The binder covered a mixed surface on its target, a DUF3277 family protein from Ammoniphilus. A stretch of helix lay beside strands and loops, offering aromatic and aliphatic side chains alongside polar and charged ones. All structures and effects on binding described here came from prediction, and none was measured in a laboratory.

Target sequence: MQLKDKSLNGVVQTFTLVDSTLTQQGFKRCGKVDAVTYQLNIQDSATQSMYTLIIPTRLESSSSSSPFMVRIGKPLLKKDGRTHKLKPSLKIPESILSAVQSKIAEIADYLQVQK

The starting design, an 80-residue minibinder: MSERERLDAEIRRLYREFERVLEKYARKNGDREMARRLLRALDEGDSEELARLLRKLDAPFFWEFASIVDKYLEAKRRRQ

Predicted starting complex, target first:
Amino acid sequence: MQLKDKSLNGVVQTFTLVDSTLTQQGFKRCGKVDAVTYQLNIQDSATQSMYTLIIPTRLESSSSSSPFMVRIGKPLLKKDGRTHKLKPSLKIPESILSAVQSKIAEIADYLQVQK
Amino acid sequence: MSERERLDAEIRRLYREFERVLEKYARKNGDREMARRLLRALDEGDSEELARLLRKLDAPFFWEFASIVDKYLEAKRRRQ
């Protein structure tokens, strides 16, 4: 499930700034050299459900200022890697969605200020 | 301390960190030729060669080296 995001998708920054920002926020690196994904687990204590916020990145061409620029893609939200094909679209509690959107906005704000 | 002195200290620190990771890489992979090429590319400031070589590494080494290289090249650029 892709999240609506106008502030983070398409941001281009150095690998170091993106990586340090996301790992300081508790994200874990996954994926390949060219396509690092950052994943954060979010537990809903009310339902015991686990959600994963995924921020995909791709390695861009090197620039004169940095050999490792990354482009941030659209954030995704998954429910614990488990699919219930019958109820995918309406299972996200509003409190979880709000917290995720707030986290995304915070990250985007930090990265844009550092530009 | 002056901005120049801070940059020089940071450059030295990052160079030592790079060497530390190079030794870890060489021990684990038995590939001292790649380690020598990486160090030469860093010494020459050859960012294209560094990017080319680092992309050939396993992802954990790439992530570790890329962070160091980014900071090192930025500090060198600001020092000029």
């Amino acid at each position: 499930m892709q999240l609506k995001d106008k502030s983070l998708n398409g941001v281009v920054q150095t690998f170091t700034l993106v990586d340090s920002t996301l790992t300081q926020q508790g994200f874990k690196r996954c994926g390949k050299v060219d396509a690092v994904t950052y994943q954060l687990n979010i537990q809903d204590s009310a339902t015991q459900s686990m959600y994963t916020l995924i921020i995909p990145t791709r390695l861009e061409s090197s620039s004169s200022s940095s050999p490792f620029m990354v482009r941030i893609g659209k954030p995704l939200l998954k429910k614990d890697g488990r699919t219930h094909k019958l109820k995918p679209s309406l299972k996200i509690p509003e409190s979880i969605l709000s917290a995720v959107q707030s986290k995304i906005a915070e990250i985007a704000d930090y990265l844009q200020v550092q530009k | 301390m002056s901005e120049r002195e801070r940059l020089d200290a940071e450059i030295r620190r990052l160079y030592r960190e790079f060497e530390r990771v190079l030794e870890k890489y060489a021990r684990k992979n038995g590939d001292r030729e790649m380690a020598r090429r990486l160090l030469r590319a860093l010494d020459e400031g050859d960012s294209e060669e560094l990017a080319r070589l680092l992309r050939k590494l396993d992802a954990p080494f790439f992530w570790e080296f890329a962070s160091i290289v980014d900071k090192y090249l930025e500090a060198k650029r600001r020092r000029q």

The binder met this surface with its third and fourth helices. Each step made one substitution in the best design so far.

## Step 1: position 63

Of the starting design and its tryptophan 63 to threonine variant, the better predicted binder was the starting design. The tryptophan, on helix 4, had rested against the target's Phe15, Arg29, Cys30 and Val36. With threonine, the binder could not be placed reliably, which suggested that this design depended on the large ring's reach.

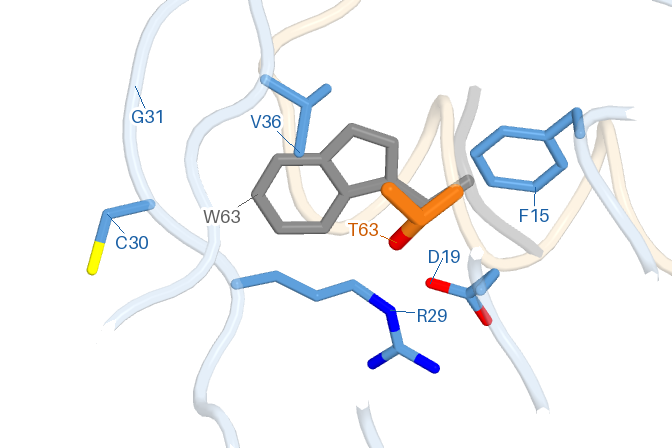
Tryptophan 63 to threonine near the target's Phe15, Arg29, Cys30 and Val36, with the old side chain gray, the new one orange and target residues blue. These views use one predicted model apiece and draw its polar contacts as dashes; a bond that most other predictions lack is treated as absent in the text.

## Step 2: position 70

Changing aspartate 70 to valine appeared to impair modeled binding. The aspartate, on helix 4, had hydrogen-bonded to the target's Thr16, including its backbone, and to Ser66, while touching Phe68. Valine's side chain cannot form such bonds, a likely reason why the variant had no dependable docked position.

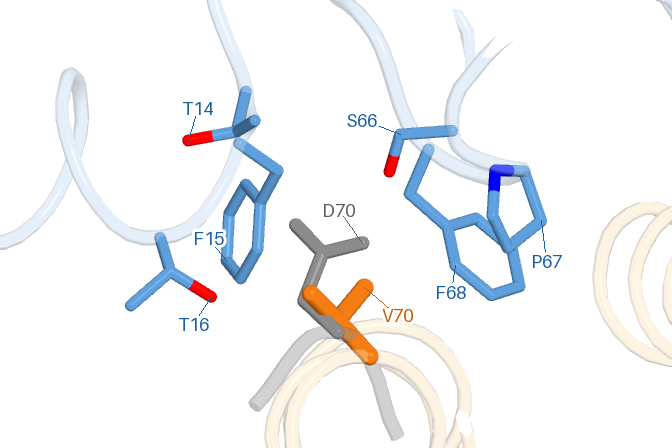
Aspartate 70 to valine, with the target's Thr16, Ser66 and Phe68.

## Step 3: position 66

The model suggested that alanine 66 to leucine left affinity lower than before. This helix 4 alanine had sat against the target's Phe15 and Phe68, and the leucine variant's placement was uncertain. Leucine suits aromatic neighbors chemically, so the trouble was probably a lack of room.

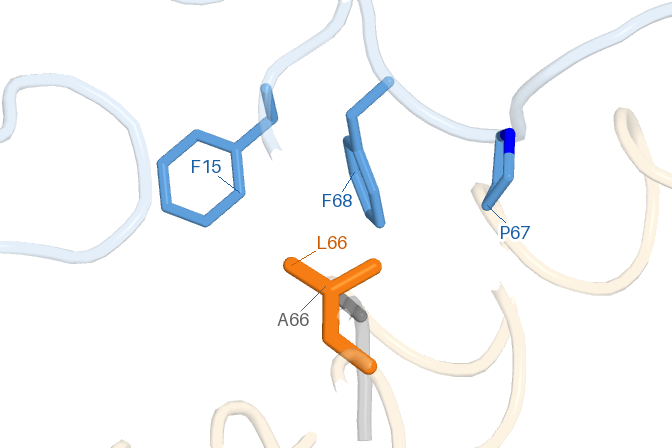
Alanine 66 to leucine, with the target's Phe15, Pro67 and Phe68.

## Step 4: position 54

The binder with leucine 54 to alanine was a stronger predicted hit than the starting design, and the substitution was kept. Both side chains touched the target's Phe68 from helix 3, but the surroundings shifted. The binder's Ala51 moved from Phe68 to the target's Pro67, its Phe65 met Phe68, and its Arg77 gained a hydrogen bond to the backbone of the target's Ser65. The smaller residue may have let the helices settle more comfortably against this loop.

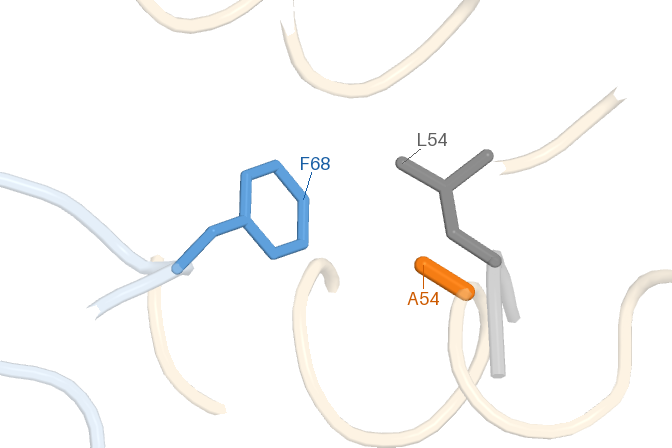
Leucine 54 to alanine, with the target's Phe68.

## Step 5: position 47

Per the model, serine 47 to methionine probably left recognition of the target intact. The serine, on helix 3, had only grazed the target's Pro67. Methionine lay against it, and the binder's Val69 also reached that proline. The added contact brought no clear predicted benefit, so serine stayed.

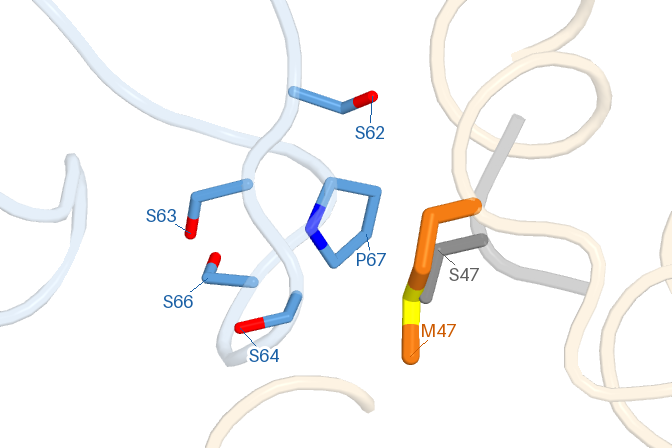
Serine 47 to methionine, with the target's Ser66 and Pro67.

## Step 6: position 62

Between the best design so far and its phenylalanine 62 to tyrosine variant, the prediction favored the former. The phenylalanine, on helix 4, had nestled against the target's Val33, Leu59 and Phe68. Tyrosine adds only a hydroxyl, yet the model could no longer dock the binder with confidence. That polar group may have found neither space nor a partner among these nonpolar residues.

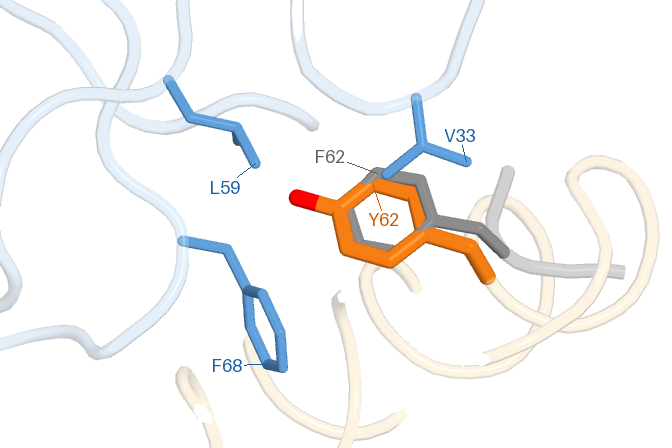
Phenylalanine 62 to tyrosine, with the target's Val33, Leu59 and Phe68.

## Step 7: position 66

Modeling alanine 66 to phenylalanine showed greatly impaired binding. Alanine's fit against the target's Phe15 and Phe68 gave way to an unreliable placement. Together with the leucine result, this pointed to a space with room for little more than a methyl group.

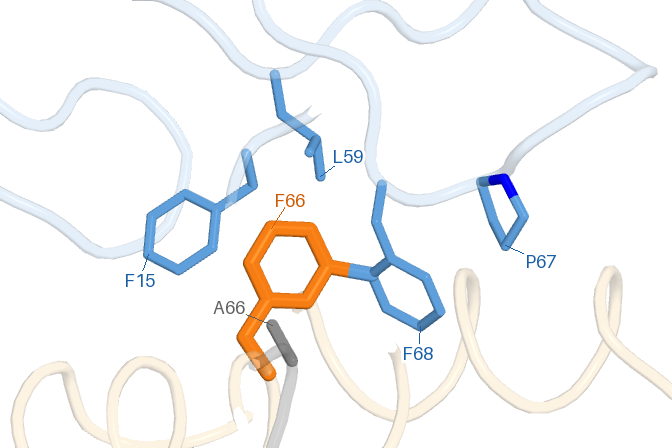
Alanine 66 to phenylalanine, with the target's Phe15 and Phe68.

## Step 8: position 59

With alanine 59 to leucine, predicted affinity was higher than before, and the leucine was carried forward. The alanine, on helix 4, had just brushed the target's Gly31 and Val33, whereas leucine reached Arg29, Val33 and Val36. The valines and the aliphatic stem of an arginine make a suitable bed for a nonpolar side chain. Filling it apparently outweighed losing the contacts of the binder's Phe62 with the target's Leu59 and the binder's Arg77 with the target's Ser65.

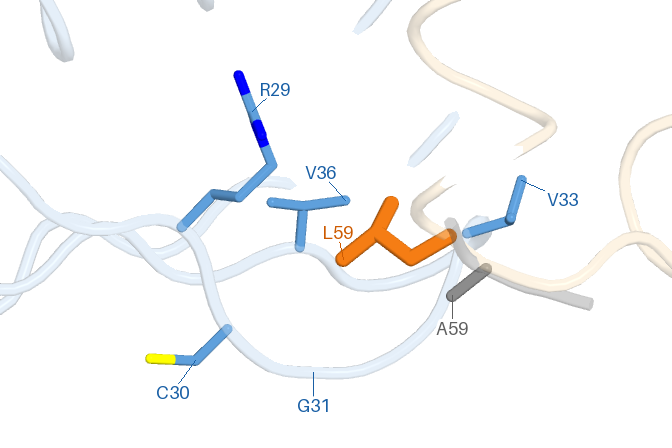
Alanine 59 to leucine, with the target's Arg29, Gly31, Val33 and Val36.

## Step 9: position 59

The binder with leucine 59 to isoleucine was a weaker predicted hit than the best design so far. Isoleucine kept the target's Val33 and picked up Lys32, but gave up Arg29 and Val36. The binder's Ala66 also lost touch with the target's Phe15. Since these side chains are isomers, shape was the likely cause: isoleucine branches closer to the backbone and did not reach the same surface.

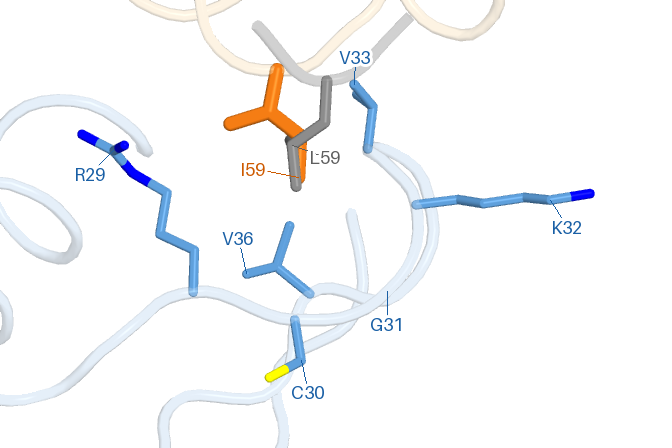
Leucine 59 to isoleucine, with the target's Arg29, Lys32, Val33 and Val36.

## Step 10: position 50

According to the model, leucine 50 to glutamine probably made little difference to recognition, and leucine was retained. Either side chain, on helix 3, only skimmed the target's Pro67 and Phe68. Such glancing contact seemed not to require a nonpolar residue.

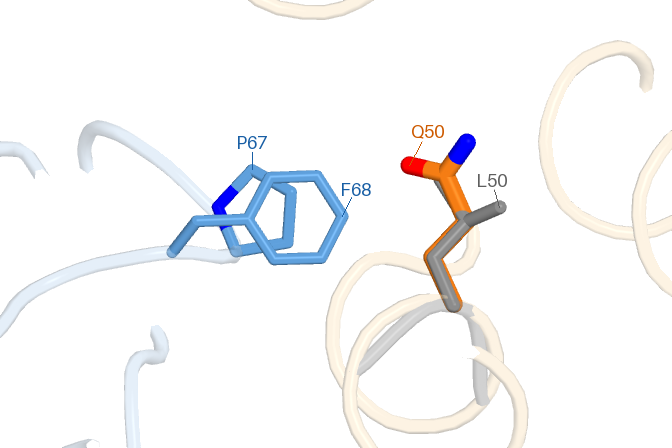
Leucine 50 to glutamine, with the target's Pro67 and Phe68.

## Step 11: position 50

Of the best design so far and its leucine 50 to phenylalanine variant, the former was by far the better predicted binder. Where leucine had been marginal, the new ring pressed against the target's Phe68, and the binder's Phe65 lost its contact with that residue. Given that glutamine was tolerated, the rigid bulk of the ring may have disturbed the existing fit.

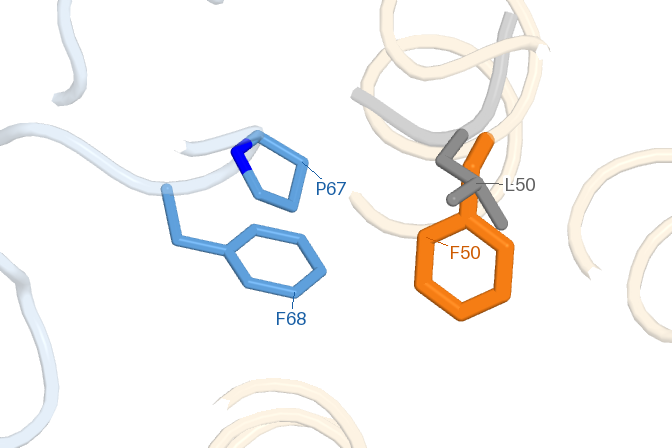
Leucine 50 to phenylalanine, with the target's Pro67 and Phe68.

## Step 12: position 63

Tryptophan 63 to threonine, modeled now in the design carrying Ala54 and Leu59, appeared to enhance binding greatly, and it was kept. By this point the tryptophan touched only the target's Phe15 and Arg29, and threonine touched both as well, so these contacts alone did not explain the gain.

The same substitution had fared worse in step 1. The binder's Leu59 now covered the target's Val36, as the tryptophan once had, and may have made the large ring an unnecessary burden. Ala54 had also arrived in between, however, so the reversal could not be assigned to either one. The value of a substitution evidently depended on the rest of the design.

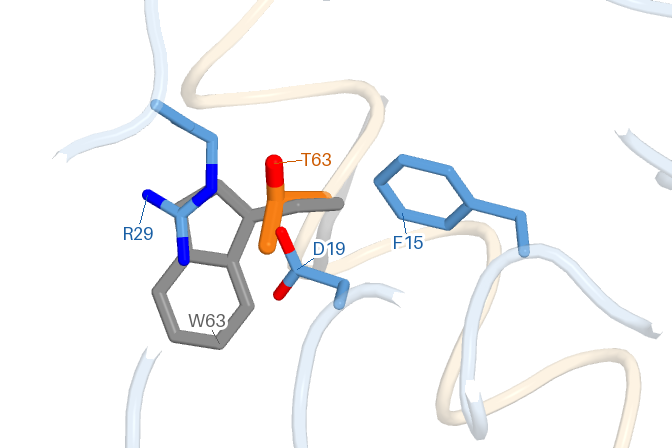
Tryptophan 63 to threonine, with the target's Phe15 and Arg29.

## Step 13: position 62

The model suggested that phenylalanine 62 to leucine left affinity far lower than before. Both residues touched the target's Phe15, Val33 and Phe68, so the partners gave no explanation. A flat aromatic ring plausibly fitted against the target's phenylalanines more snugly than a smaller, branched chain.

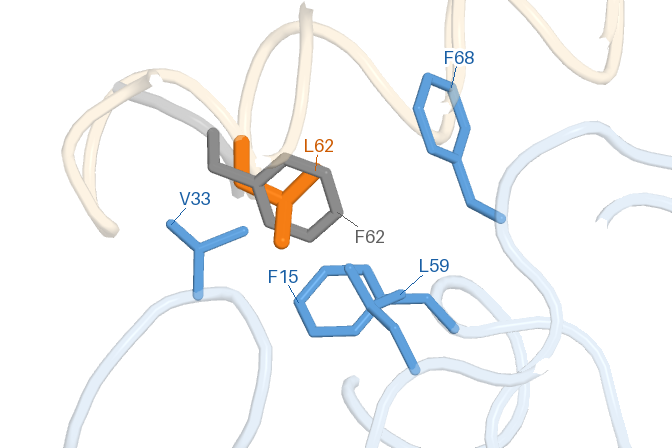
Phenylalanine 62 to leucine, with the target's Phe15, Val33 and Phe68.

## Step 14: position 63

The threonine 63 to serine variant was a weaker predicted hit than the best design so far. Serine still met the target's Phe15 and Arg29, but it lacks threonine's methyl group, which may have supplied useful nonpolar packing. With tryptophan also less favored in this setting, the site seemed to prefer a compact residue with a little bulk.

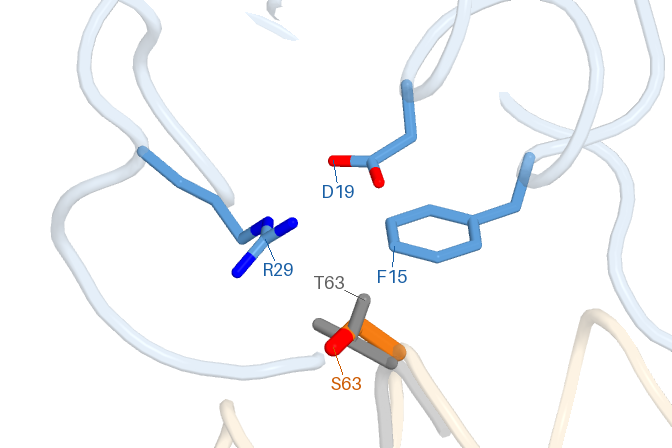
Threonine 63 to serine, with the target's Phe15 and Arg29.

## Step 15: position 62

Per the model, phenylalanine 62 to asparagine probably impaired recognition severely. The ring's contacts with the target's Phe15, Val33 and Phe68 gave way to a complex too uncertain to interpret. Asparagine is both smaller and polar, and the three replacements together suggested that this site needed a purely nonpolar aromatic ring.

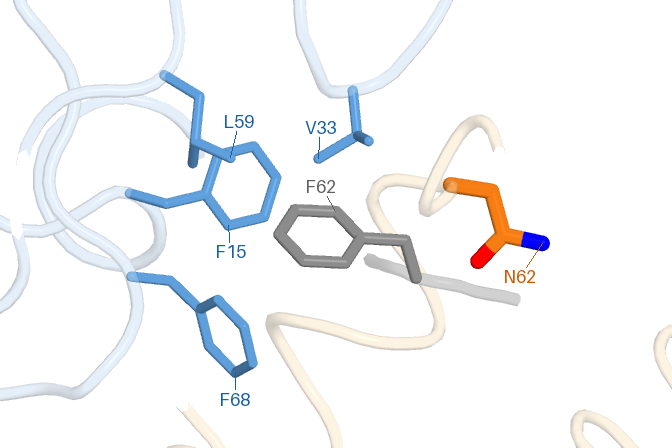
Phenylalanine 62 to asparagine, with the target's Phe15, Val33 and Phe68.

## Step 16: position 67

Between the best design so far and its serine 67 to tyrosine variant, the better predicted binder was the variant, which was kept. The serine, on helix 4, had hardly reached the target's Thr16. Tyrosine lay along Thr16, Asp19 and Ser20, hydrogen-bonding to Asp19 and to the backbone of Thr16 and Ser20. This polar face of the target's helix apparently suited a ring tipped with a hydroxyl, unlike the nonpolar site around the binder's position 62.

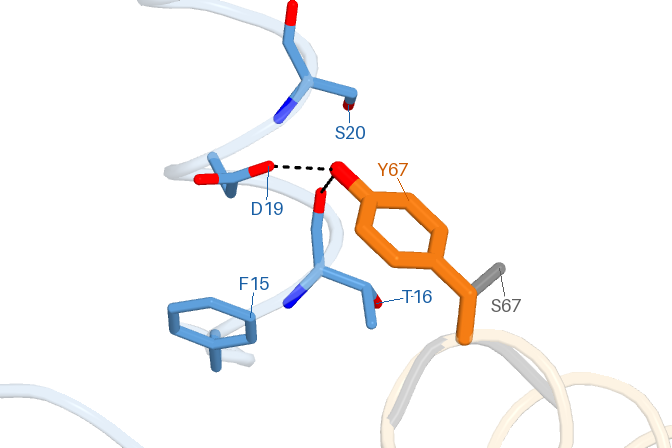
Serine 67 to tyrosine, with the target's Thr16, Asp19 and Ser20.

## The resulting design

The best design overall combined leucine 54 to alanine, alanine 59 to leucine, tryptophan 63 to threonine and serine 67 to tyrosine. It was predicted to bind far better than the starting design, with a confidently modeled interface.

Final sequence: MSERERLDAEIRRLYREFERVLEKYARKNGDREMARRLLRALDEGDSEELARLARKLDLPFFTEFAYIVDKYLEAKRRRQ

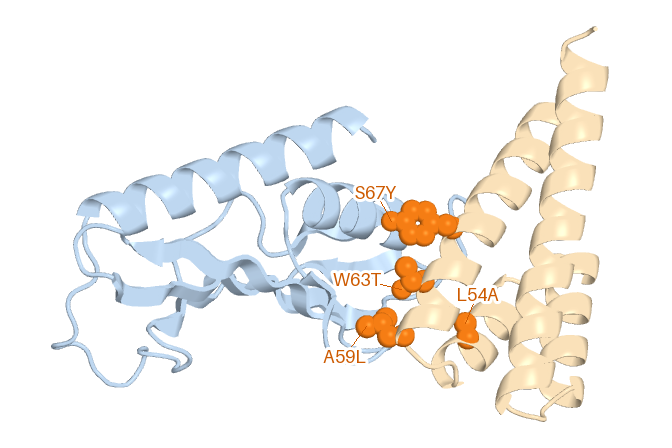
The whole final complex, with the target pale blue, the binder pale orange and the side chains that differ from the start as orange spheres.

## What this target wants from a binder

The predictions favored an interface carried mainly by helix 4 and centered on the target's Phe15 and Phe68. There the binder needed phenylalanine at 62 and a small alanine at 66, with another alanine at 54 on helix 3. Leucine at 59 suited the target's Arg29, Val33 and Val36. Threonine at 63 suited Phe15 and Arg29, but was favored only once the binder's Ala54 and Leu59 were in place.

Around that core, they favored hydrogen-bonding side chains: tyrosine at 67 for the target's Thr16, Asp19 and Ser20, and aspartate at 70 for Thr16 and Ser66. The binder's positions 47 and 50, near the target's Pro67, tolerated methionine and glutamine respectively without clear gain.

The predictions argued against bulk at 66, phenylalanine at 50, isoleucine at 59, serine at 63, valine at 70, and any of the tested replacements for the phenylalanine at 62.